# Fitting a minibinder to a Bacillaceae group-specific protein

How can one small protein complement exposed hydrocarbon, backbone hydrogen-bonding groups and charges of both signs? This largely helical site on a group-specific protein from Bacillaceae presents them side by side.

Target sequence: MENIDKDIEKFLEILNAVENSWNTDVLEKIAYGTIFFKCLQDTNDNKHYLKCLIQDSLSIVDSLCQKSQRYFYFILRSYIENFFRALLQLEDTDATGVMKLLRNGKKIIEKYDEISGLYEKIEEAYSECCLFVHSNIDSGDEINEFLKAILERNDFEDSGNTNAFLERFSEILDISIVIFLTCHTEMVDSSFYRRKDILKKILSEKNQEIFRKQLIAN

Starting binder sequence: MSGEQKRLRAYVRQQFEQLMDEFPELPEFLFEAGRVINVYARLGRPDLADYALELREEFARRYQ

Predicted structure:
Amino acid sequence: MENIDKDIEKFLEILNAVENSWNTDVLEKIAYGTIFFKCLQDTNDNKHYLKCLIQDSLSIVDSLCQKSQRYFYFILRSYIENFFRALLQLEDTDATGVMKLLRNGKKIIEKYDEISGLYEKIEEAYSECCLFVHSNIDSGDEINEFLKAILERNDFEDSGNTNAFLERFSEILDISIVIFLTCHTEMVDSSFYRRKDILKKILSEKNQEIFRKQLIAN
Amino acid sequence: MSGEQKRLRAYVRQQFEQLMDEFPELPEFLFEAGRVINVYARLGRPDLADYALELREEFARRYQ
């Protein structure tokens, strides 16, 4: 409990030194969600995609520090792919293509009535990322003019836009947690066996109730 | 057609090439292509949904 509080304080200190207009509550939610997956990684033999997911989560926040919508969407796309690979418990050598990955993710999520609509929300976010990445208009044939435009970009001059993107990611992260709680209830229960106080701190009241119901149903 | 629209249509075509690669049997391809069409409709992109519908028919002809 106390160690997590210090970790959250340090996380906020680091980010506030880079940018001082963050919605602190949203940053805290992201830190808690990252800790949730870190705890799963620490106790799970199949660690690779959980590590990727954690790295992508932190890199998404960095993309907002870098003021780049393109980096945000690239990394969020990677996050969603790695989320489905972790959810499906795929080996790091697995060569499943993205289209089949999405199909398999849909099938496992739709087994559970409480989360049946959440696949479509992640699928829409994934498609938004892909459309953004592929919609860029060339600035011209001159490589150096294009390089300068990239280097001078500031996609988040308006701080409201930064926090809107932070909130967008926070929503996707929360959906990720709810899906894991439901689809892998026993893994989550085992990972937090001697750390239930930590789980109560990092999960919202709604997510705690979902988890409790899944434990009872199993 | 704008340059952006050309790039998005090229991307949708790439999606369909990947669908064909990953779903070598026609019934699975048709079902998954339908999912792609539906997601573009939900995103408010009927232009991309319509193009995806054309591609489903075009790509289906490539199967035996």
């Amino acid at each position: 409990m106390e160690n997590i509080d210090k970790d959250i304080e340090k996380f906020l200190e680091i980010l506030n030194a880079v940018e001082n207009s963050w919605n602190t509550d949203v940053l805290e939610k992201i830190a808690y969600g990252t800790i949730f997956f870190k705890c799963l990684q620490d106790t799970n033999d199949n660690k690779h995609y959980l590590k990727c997911l954690i790295q992508d989560s932190l890199s998404i926040v960095d993309s907002l520090c870098q003021k780049s919508q393109r980096y945000f969407y690239f990394i969020l796309r990677s996050y969603i792919e790695n989320f489905f690979r972790a959810l499906l418990q795929l080996e790091d050598t697995d060569a499943t293509g993205v289209m089949k990955l999405l199909r398999n993710g849909k099938k496992i999520i739709e087994k559970y009535d409480e989360i049946s609509g959440l696949y479509e929300k992640i699928e829409e976010a994934y498609s938004e990322c892909c459309l953004f990445v592929h919609s860029n208009i060339d600035s011209g044939d001159e490589i150096n003019e294009f390089l300068k435009a990239i280097l001078e970009r500031n996609d988040f001059e308006d701080s409201g836009n930064t926090n809107a993107f932070l909130e967008r990611f926070s929503e996707i992260l929360d959906i990720s947690i709810v899906i894991f709680l439901t689809c892998h209830t026993e893994m989550v229960d085992s990972s937090f066996y001697r750390r239930k106080d930590i789980l109560k701190k990092i999960l919202s009241e709604k997510n705690q109730e979902i988890f409790r119901k899944q434990l009872i149903a199993n | 057609m704008s340059g952006e629209q050309k790039r998005l249509r090229a991307y949708v075509r790439q999606q369909f090439e990947q669908l064909m690669d990953e779903f070598p049997e026609l019934p699975e391809f048709l079902f998954e292509a339908g999912r792609v069409i539906n997601v573009y409709a939900r995103l408010g992109r009927p232009d991309l949904a319509d193009y995806a519908l054309e591609l489903r028919e075009e790509f289906a002809r490539r199967y035996q």

All structures and outcomes here are computed, with no experimental check. Each trial alters the parent, meaning the best design so far. Target residues are labelled as such; all others belong to the binder.

## Glu4Trp, Glu28Asp and Tyr40Leu

Problem: Would these changes be a step backward?

Solution: Yes, predicted binding worsens greatly, so the parent stays. In the parent, Glu4 touches target Ser135, Glu28 forms a salt bridge with target Arg103, and Tyr40 rests on target Leu131. The variant has no reliable placement. Added bulk at 4 or reduced reach at 28 and 40 could be responsible.

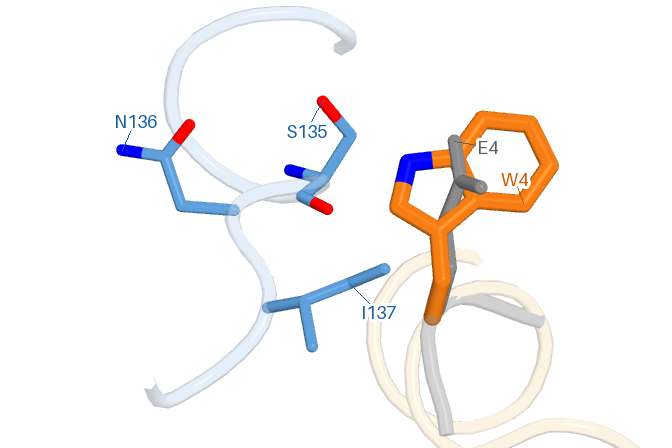
Glu4Trp is overlaid on the parent's pose near target Ser135, with the old side chain gray, the new orange and target residues blue. These views use one predicted model apiece and draw its polar contacts as dashes; some don't hold up in repeat predictions, and the text doesn't count them.

## Leu8Asp, Glu22Asp and Glu32Phe

Problem: Can this combination be regarded as beneficial?

Solution: No, it is predicted to be highly detrimental and is dropped. The parent's Leu8 packs against target Leu131, His134 and Ser135, Glu22 hydrogen-bonds to the target backbone from Val98 to Lys100, and Glu32 pairs with target Arg103. The variant's position is uncertain, but burying a charge, shortening a hydrogen-bond acceptor and removing a salt bridge are all plausible costs.

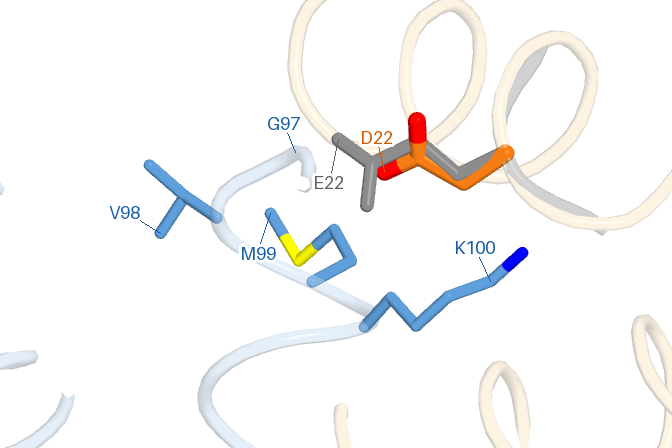
Glu22Asp is overlaid on the parent's pose beside target Gly97 through Lys100.

## Leu8Tyr and Ala41Glu

Problem: Is this variant a tighter or looser binder than the parent?

Solution: Far looser, by prediction, so the parent remains. No dependable complex emerges. Tyrosine may crowd the space leucine fills beside target Leu131 and His134. Ala41 has no steady target contact, though glutamate there could disturb the binder itself.

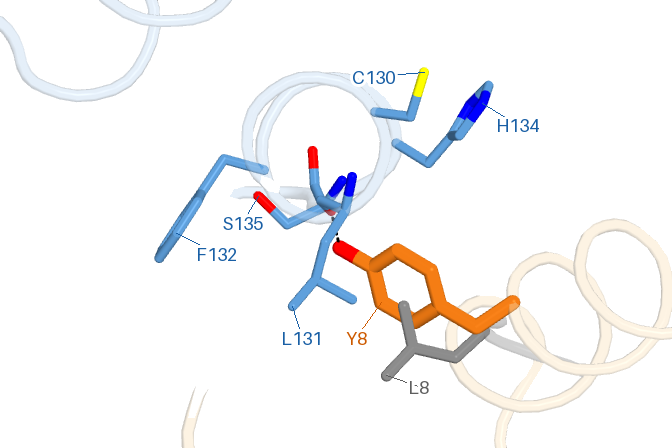
Leu8Tyr is shown near target Leu131, His134 and Ser135.

## Arg7Gln and Arg42Tyr

Problem: Would replacing these arginines set the binder back?

Solution: Yes, modelled binding falls sharply, and neither change is kept. Arg7 hydrogen-bonds to the backbone of target Asn136 and touches target Ile137, while Arg42 bridges target Glu123 and Glu124. The variant cannot be placed reliably, perhaps partly because tyrosine offers those acids no positive charge.

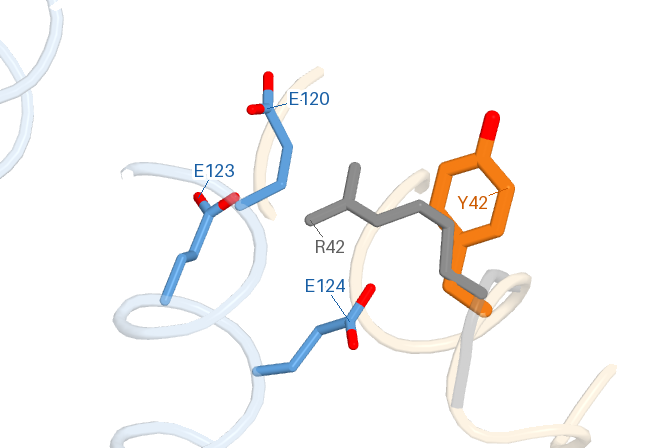
Arg42Tyr is overlaid on the parent's pose near target Glu120, Glu123 and Glu124.

## Arg35Ala and Leu43Phe

Problem: Do these changes benefit engagement of the target?

Solution: No, they are predicted to do great harm and are discarded. The parent's Arg35 touches target Lys106, hydrogen-bonds to target Tyr119 and pairs with target Glu123. Leu43 lies against target Glu124, Ser127 and Glu128. The new geometry is unresolved, but alanine cannot make those polar bonds, and phenylalanine may be too bulky.

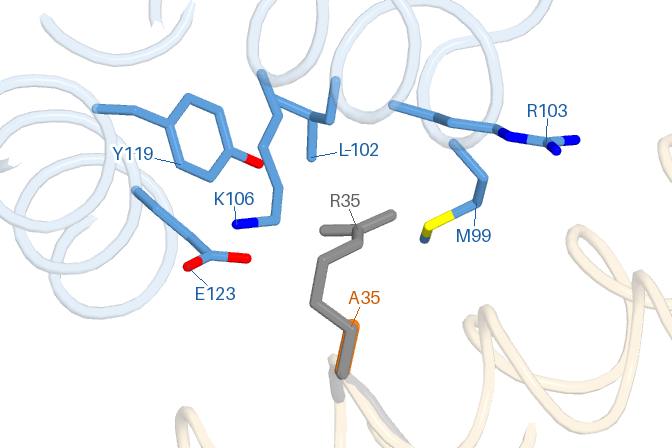
Arg35Ala is overlaid on the parent's pose near target Lys106, Tyr119 and Glu123.

## Val39Phe

Problem: Does Val39Phe tighten or loosen binding?

Solution: It loosens predicted binding greatly, so valine stays. Val39, on the binder's second helix, fits against target Glu123 and Glu124. This change alone leaves no convincing bound arrangement, suggesting that a large ring is hard to accommodate where the helices meet.

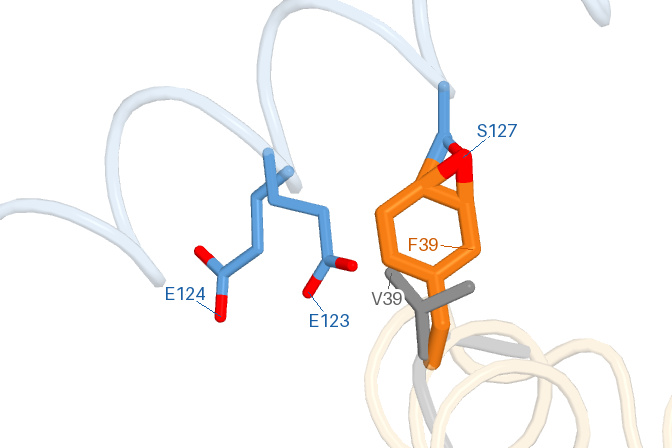
Val39Phe is shown with target Glu123, Glu124 and Ser127.

## Asp21Arg

Problem: Would Asp21Arg be a step backward?

Solution: No, it is a predicted step forward, and this variant becomes the parent. Neither residue touches the target steadily, so contacts do not explain the gain. Arginine may stabilize the binder's first helix or improve long-range electrostatics.

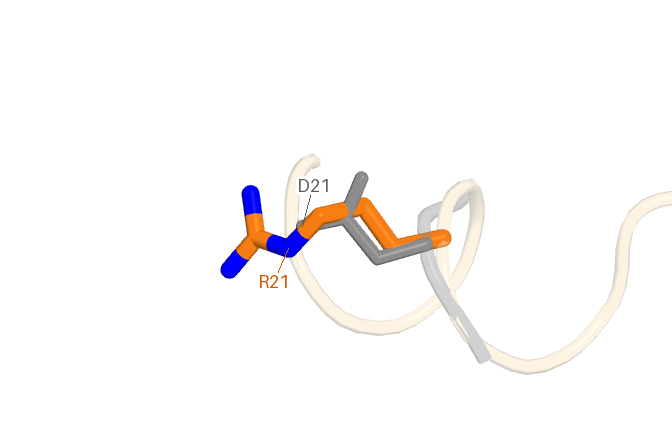
Asp21Arg is shown with no target residue close enough to draw.

## Arg7Thr, Val39Thr and Arg42His

Problem: Can these changes be counted as helpful?

Solution: No, computed binding suffers badly, and the parent stands. Arg7 now bonds to the backbone of target Ser135, while Val39 and Arg42 meet target Glu123 and Glu124. The variant's contacts are uncertain. Threonine shortens position 7 and makes 39 more polar, and mostly neutral histidine probably cannot sustain the salt bridges.

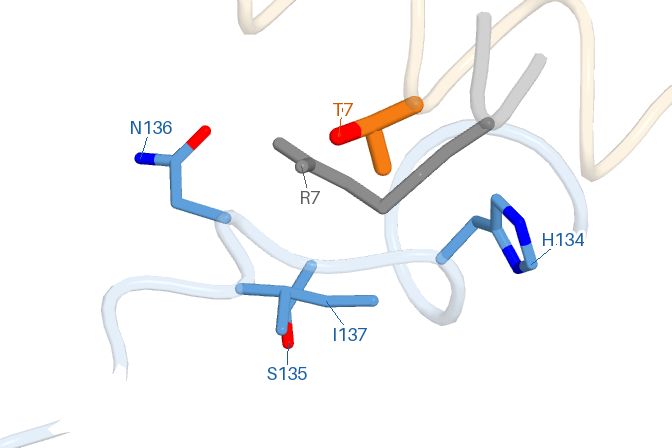
Arg7Thr is shown beside target His134 through Ile137.

## Glu22Asn and Leu43Tyr

Problem: Does this pair give a tighter or looser binder?

Solution: A much looser one is predicted, and the pair is dropped. There is no trustworthy placement to inspect. Asparagine may fall short of the target backbone that Glu22 reaches, while tyrosine may overfill leucine's place beside target Ser127.

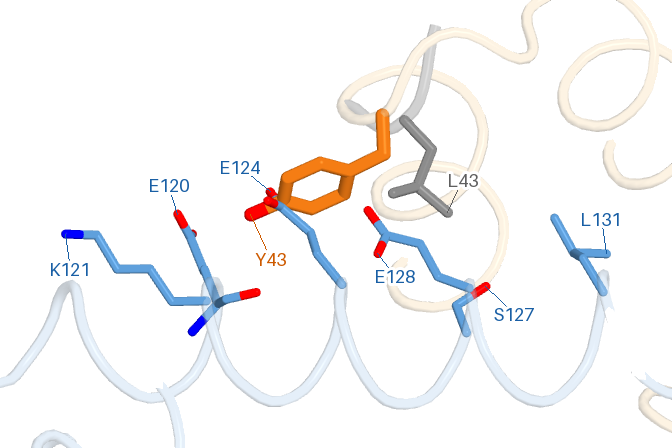
Leu43Tyr is overlaid on the parent's pose near target Glu124, Ser127 and Glu128.

## Glu4Ser and Leu48Val

Problem: Would these smaller side chains be a setback?

Solution: Yes, expected binding drops steeply, so both are left behind. Glu4 touches target Ser135, and Leu48 reaches target Leu131 from the binder's third helix. Shortening them may forfeit that packing, although the variant's orientation is unclear.

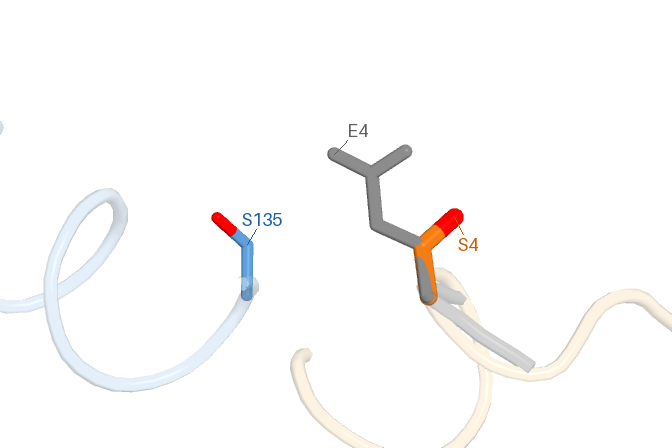
Glu4Ser is overlaid on the parent's pose beside target Ser135.

## Gln18Asp and Arg35Asp

Problem: Can these aspartates be regarded as beneficial?

Solution: Yes, predicted binding improves, and both enter the parent. Gln18 lies against target Met99, which Asp18 only grazes. Position 35 trades a salt bridge with target Glu123 for one with target Lys106, suggesting that either charge can find a partner here. Arg7 also gains packing against target Ser135 and Asn136, plus a hydrogen bond to the latter's backbone. Neither change can be credited alone.

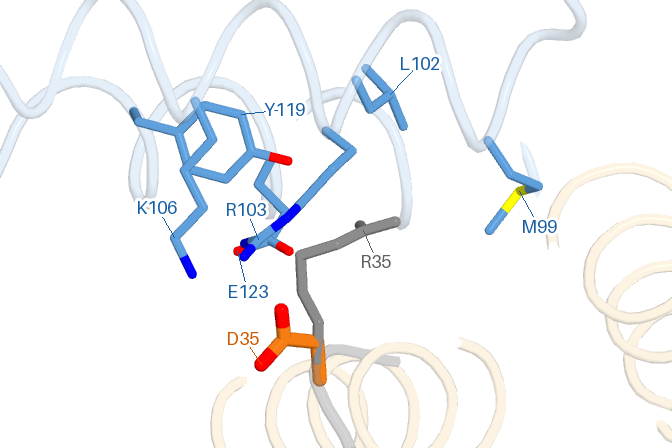
Arg35Asp is shown with target Lys106, Tyr119 and Glu123.

## Glu22Val, Val39Gln and Arg42Gln

Problem: Relative to the new parent, is this variant tighter or looser?

Solution: Far looser in the prediction, so it is set aside. No clear binding mode appears. Valine's side chain cannot replace Glu22's hydrogen bonds to target Met99 and Lys100. Near target Glu123, the glutamines lengthen position 39 and neutralize 42, which may add to the loss.

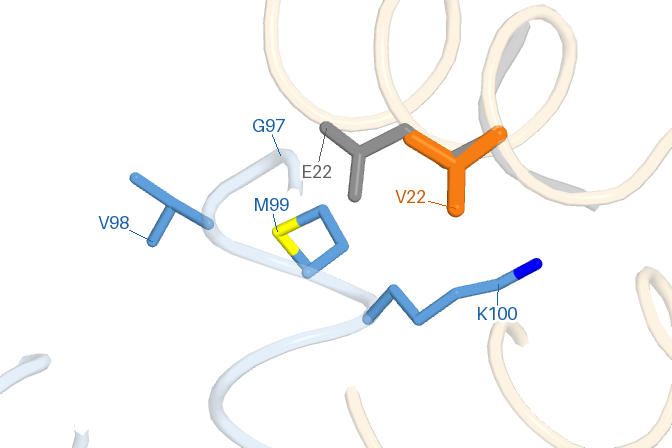
Glu22Val is overlaid on the parent's pose beside target Gly97 through Lys100.

## Glu22Asp, Phe31Tyr and Val39Phe

Problem: Would this set move the binder backward?

Solution: Yes, predicted binding is far worse, and the parent is retained. Asp22 keeps the hydrogen bonds to the backbone of target Met99 and Lys100, and Phe39 extends valine's contact with target Glu123 to target Glu124 and Ser127. However, Tyr31 largely loses phenylalanine's contact with target Arg103, and Arg7 loses its bonds to target Ser135 and Asn136. Accommodating the changes locally may strain the interface elsewhere.

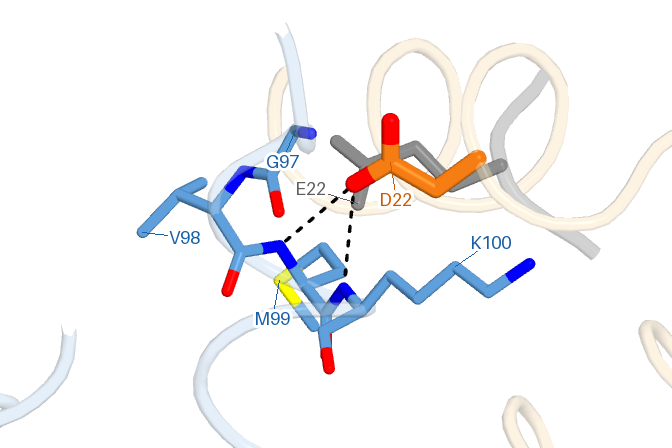
Glu22Asp is shown beside target Gly97 through Lys100.

## Leu8Ser and Tyr11Asn

Problem: Do these polar replacements aid engagement?

Solution: No, they severely weaken modelled binding and are not kept. Leu8 and Tyr11 together cover target Leu131, with Tyr11 also touching target Cys130 and His134. The variant finds no well-defined position, plausibly because smaller polar groups sacrifice hydrophobic packing.

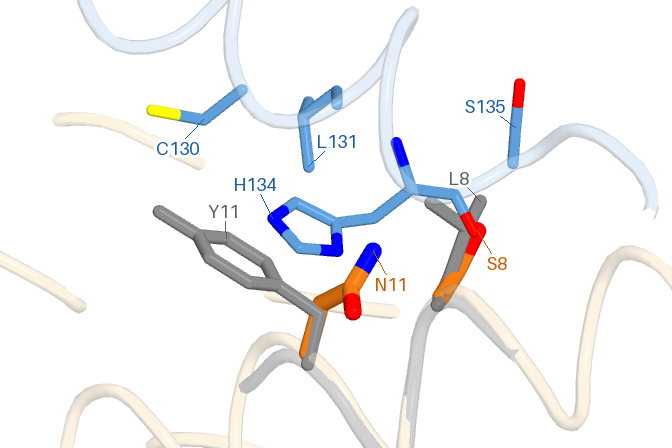
Leu8Ser and Tyr11Asn are overlaid on the parent's pose near target Cys130, Leu131 and His134.

## Phe31Glu, Asp35Arg and Leu53Ala

Problem: Is this variant tighter or looser than its parent?

Solution: Tighter, by prediction, and all three changes are carried forward. Glu31 replaces ring packing against target Arg103 with a salt bridge. Position 35 switches from target Lys106 back to target Glu123, while 53 has no steady target contact before or after. Leu8 regains target His134, and Val39 regains target Glu124. Better charge matching is plausible, but no change is isolated.

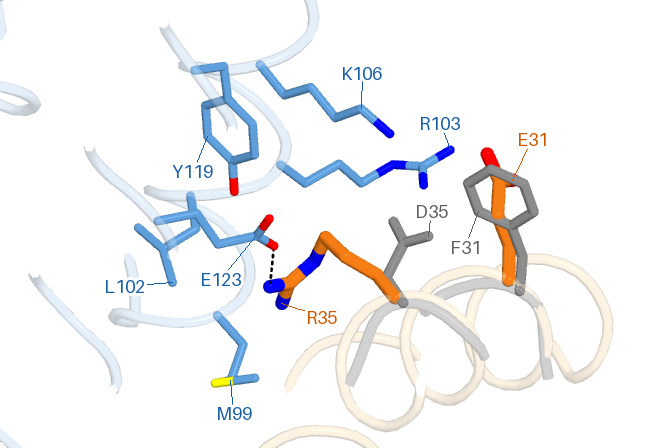
Phe31Glu and Asp35Arg are shown with target Arg103, Lys106 and Glu123.

## Gln18Asp, Asp21Arg, Phe31Glu and Leu53Ala together

The best design differs from the start by these four changes. It ranks far higher in predicted binding and has a confidently modelled interface.

Final sequence: MSGEQKRLRAYVRQQFEDLMREFPELPEFLEEAGRVINVYARLGRPDLADYAAELREEFARRYQ

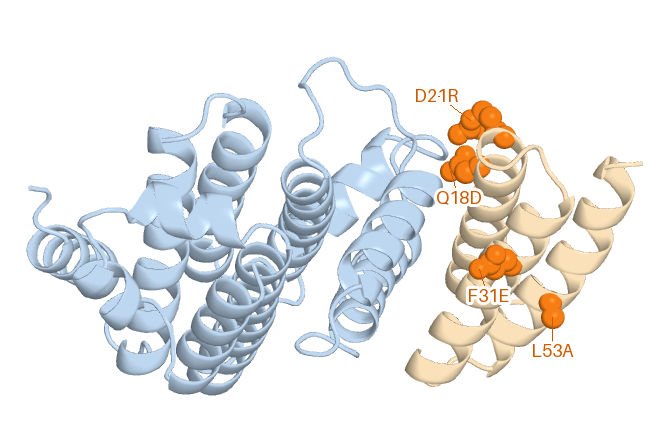
The final complex shows the target in pale blue, the binder in pale orange and side chains differing from the start as orange spheres.

## What this target wants

The predictions favor hydrophobic cover for target Leu131 from Leu8, Tyr11, Tyr40 and Leu48, and for target Met99 from Leu19 and Phe23, although those last two are never varied. Long side chains, Glu22 and Arg7, supply hydrogen bonds to the target backbone.

They also favor matched charges: glutamates at 31 and 32 facing target Arg103, and Arg42 facing target Glu123 and Glu124. Position 35 can pair through either charge, and arginine is preferred over aspartate at 21 without steady contact.

Variants that put aromatic bulk at 8, 39 or 43, shrink the hydrophobic cover, or replace Arg7, Glu22 or Arg42 are all predicted to bind much worse. Of these cautions, only the one against Phe39 rests on a change made alone.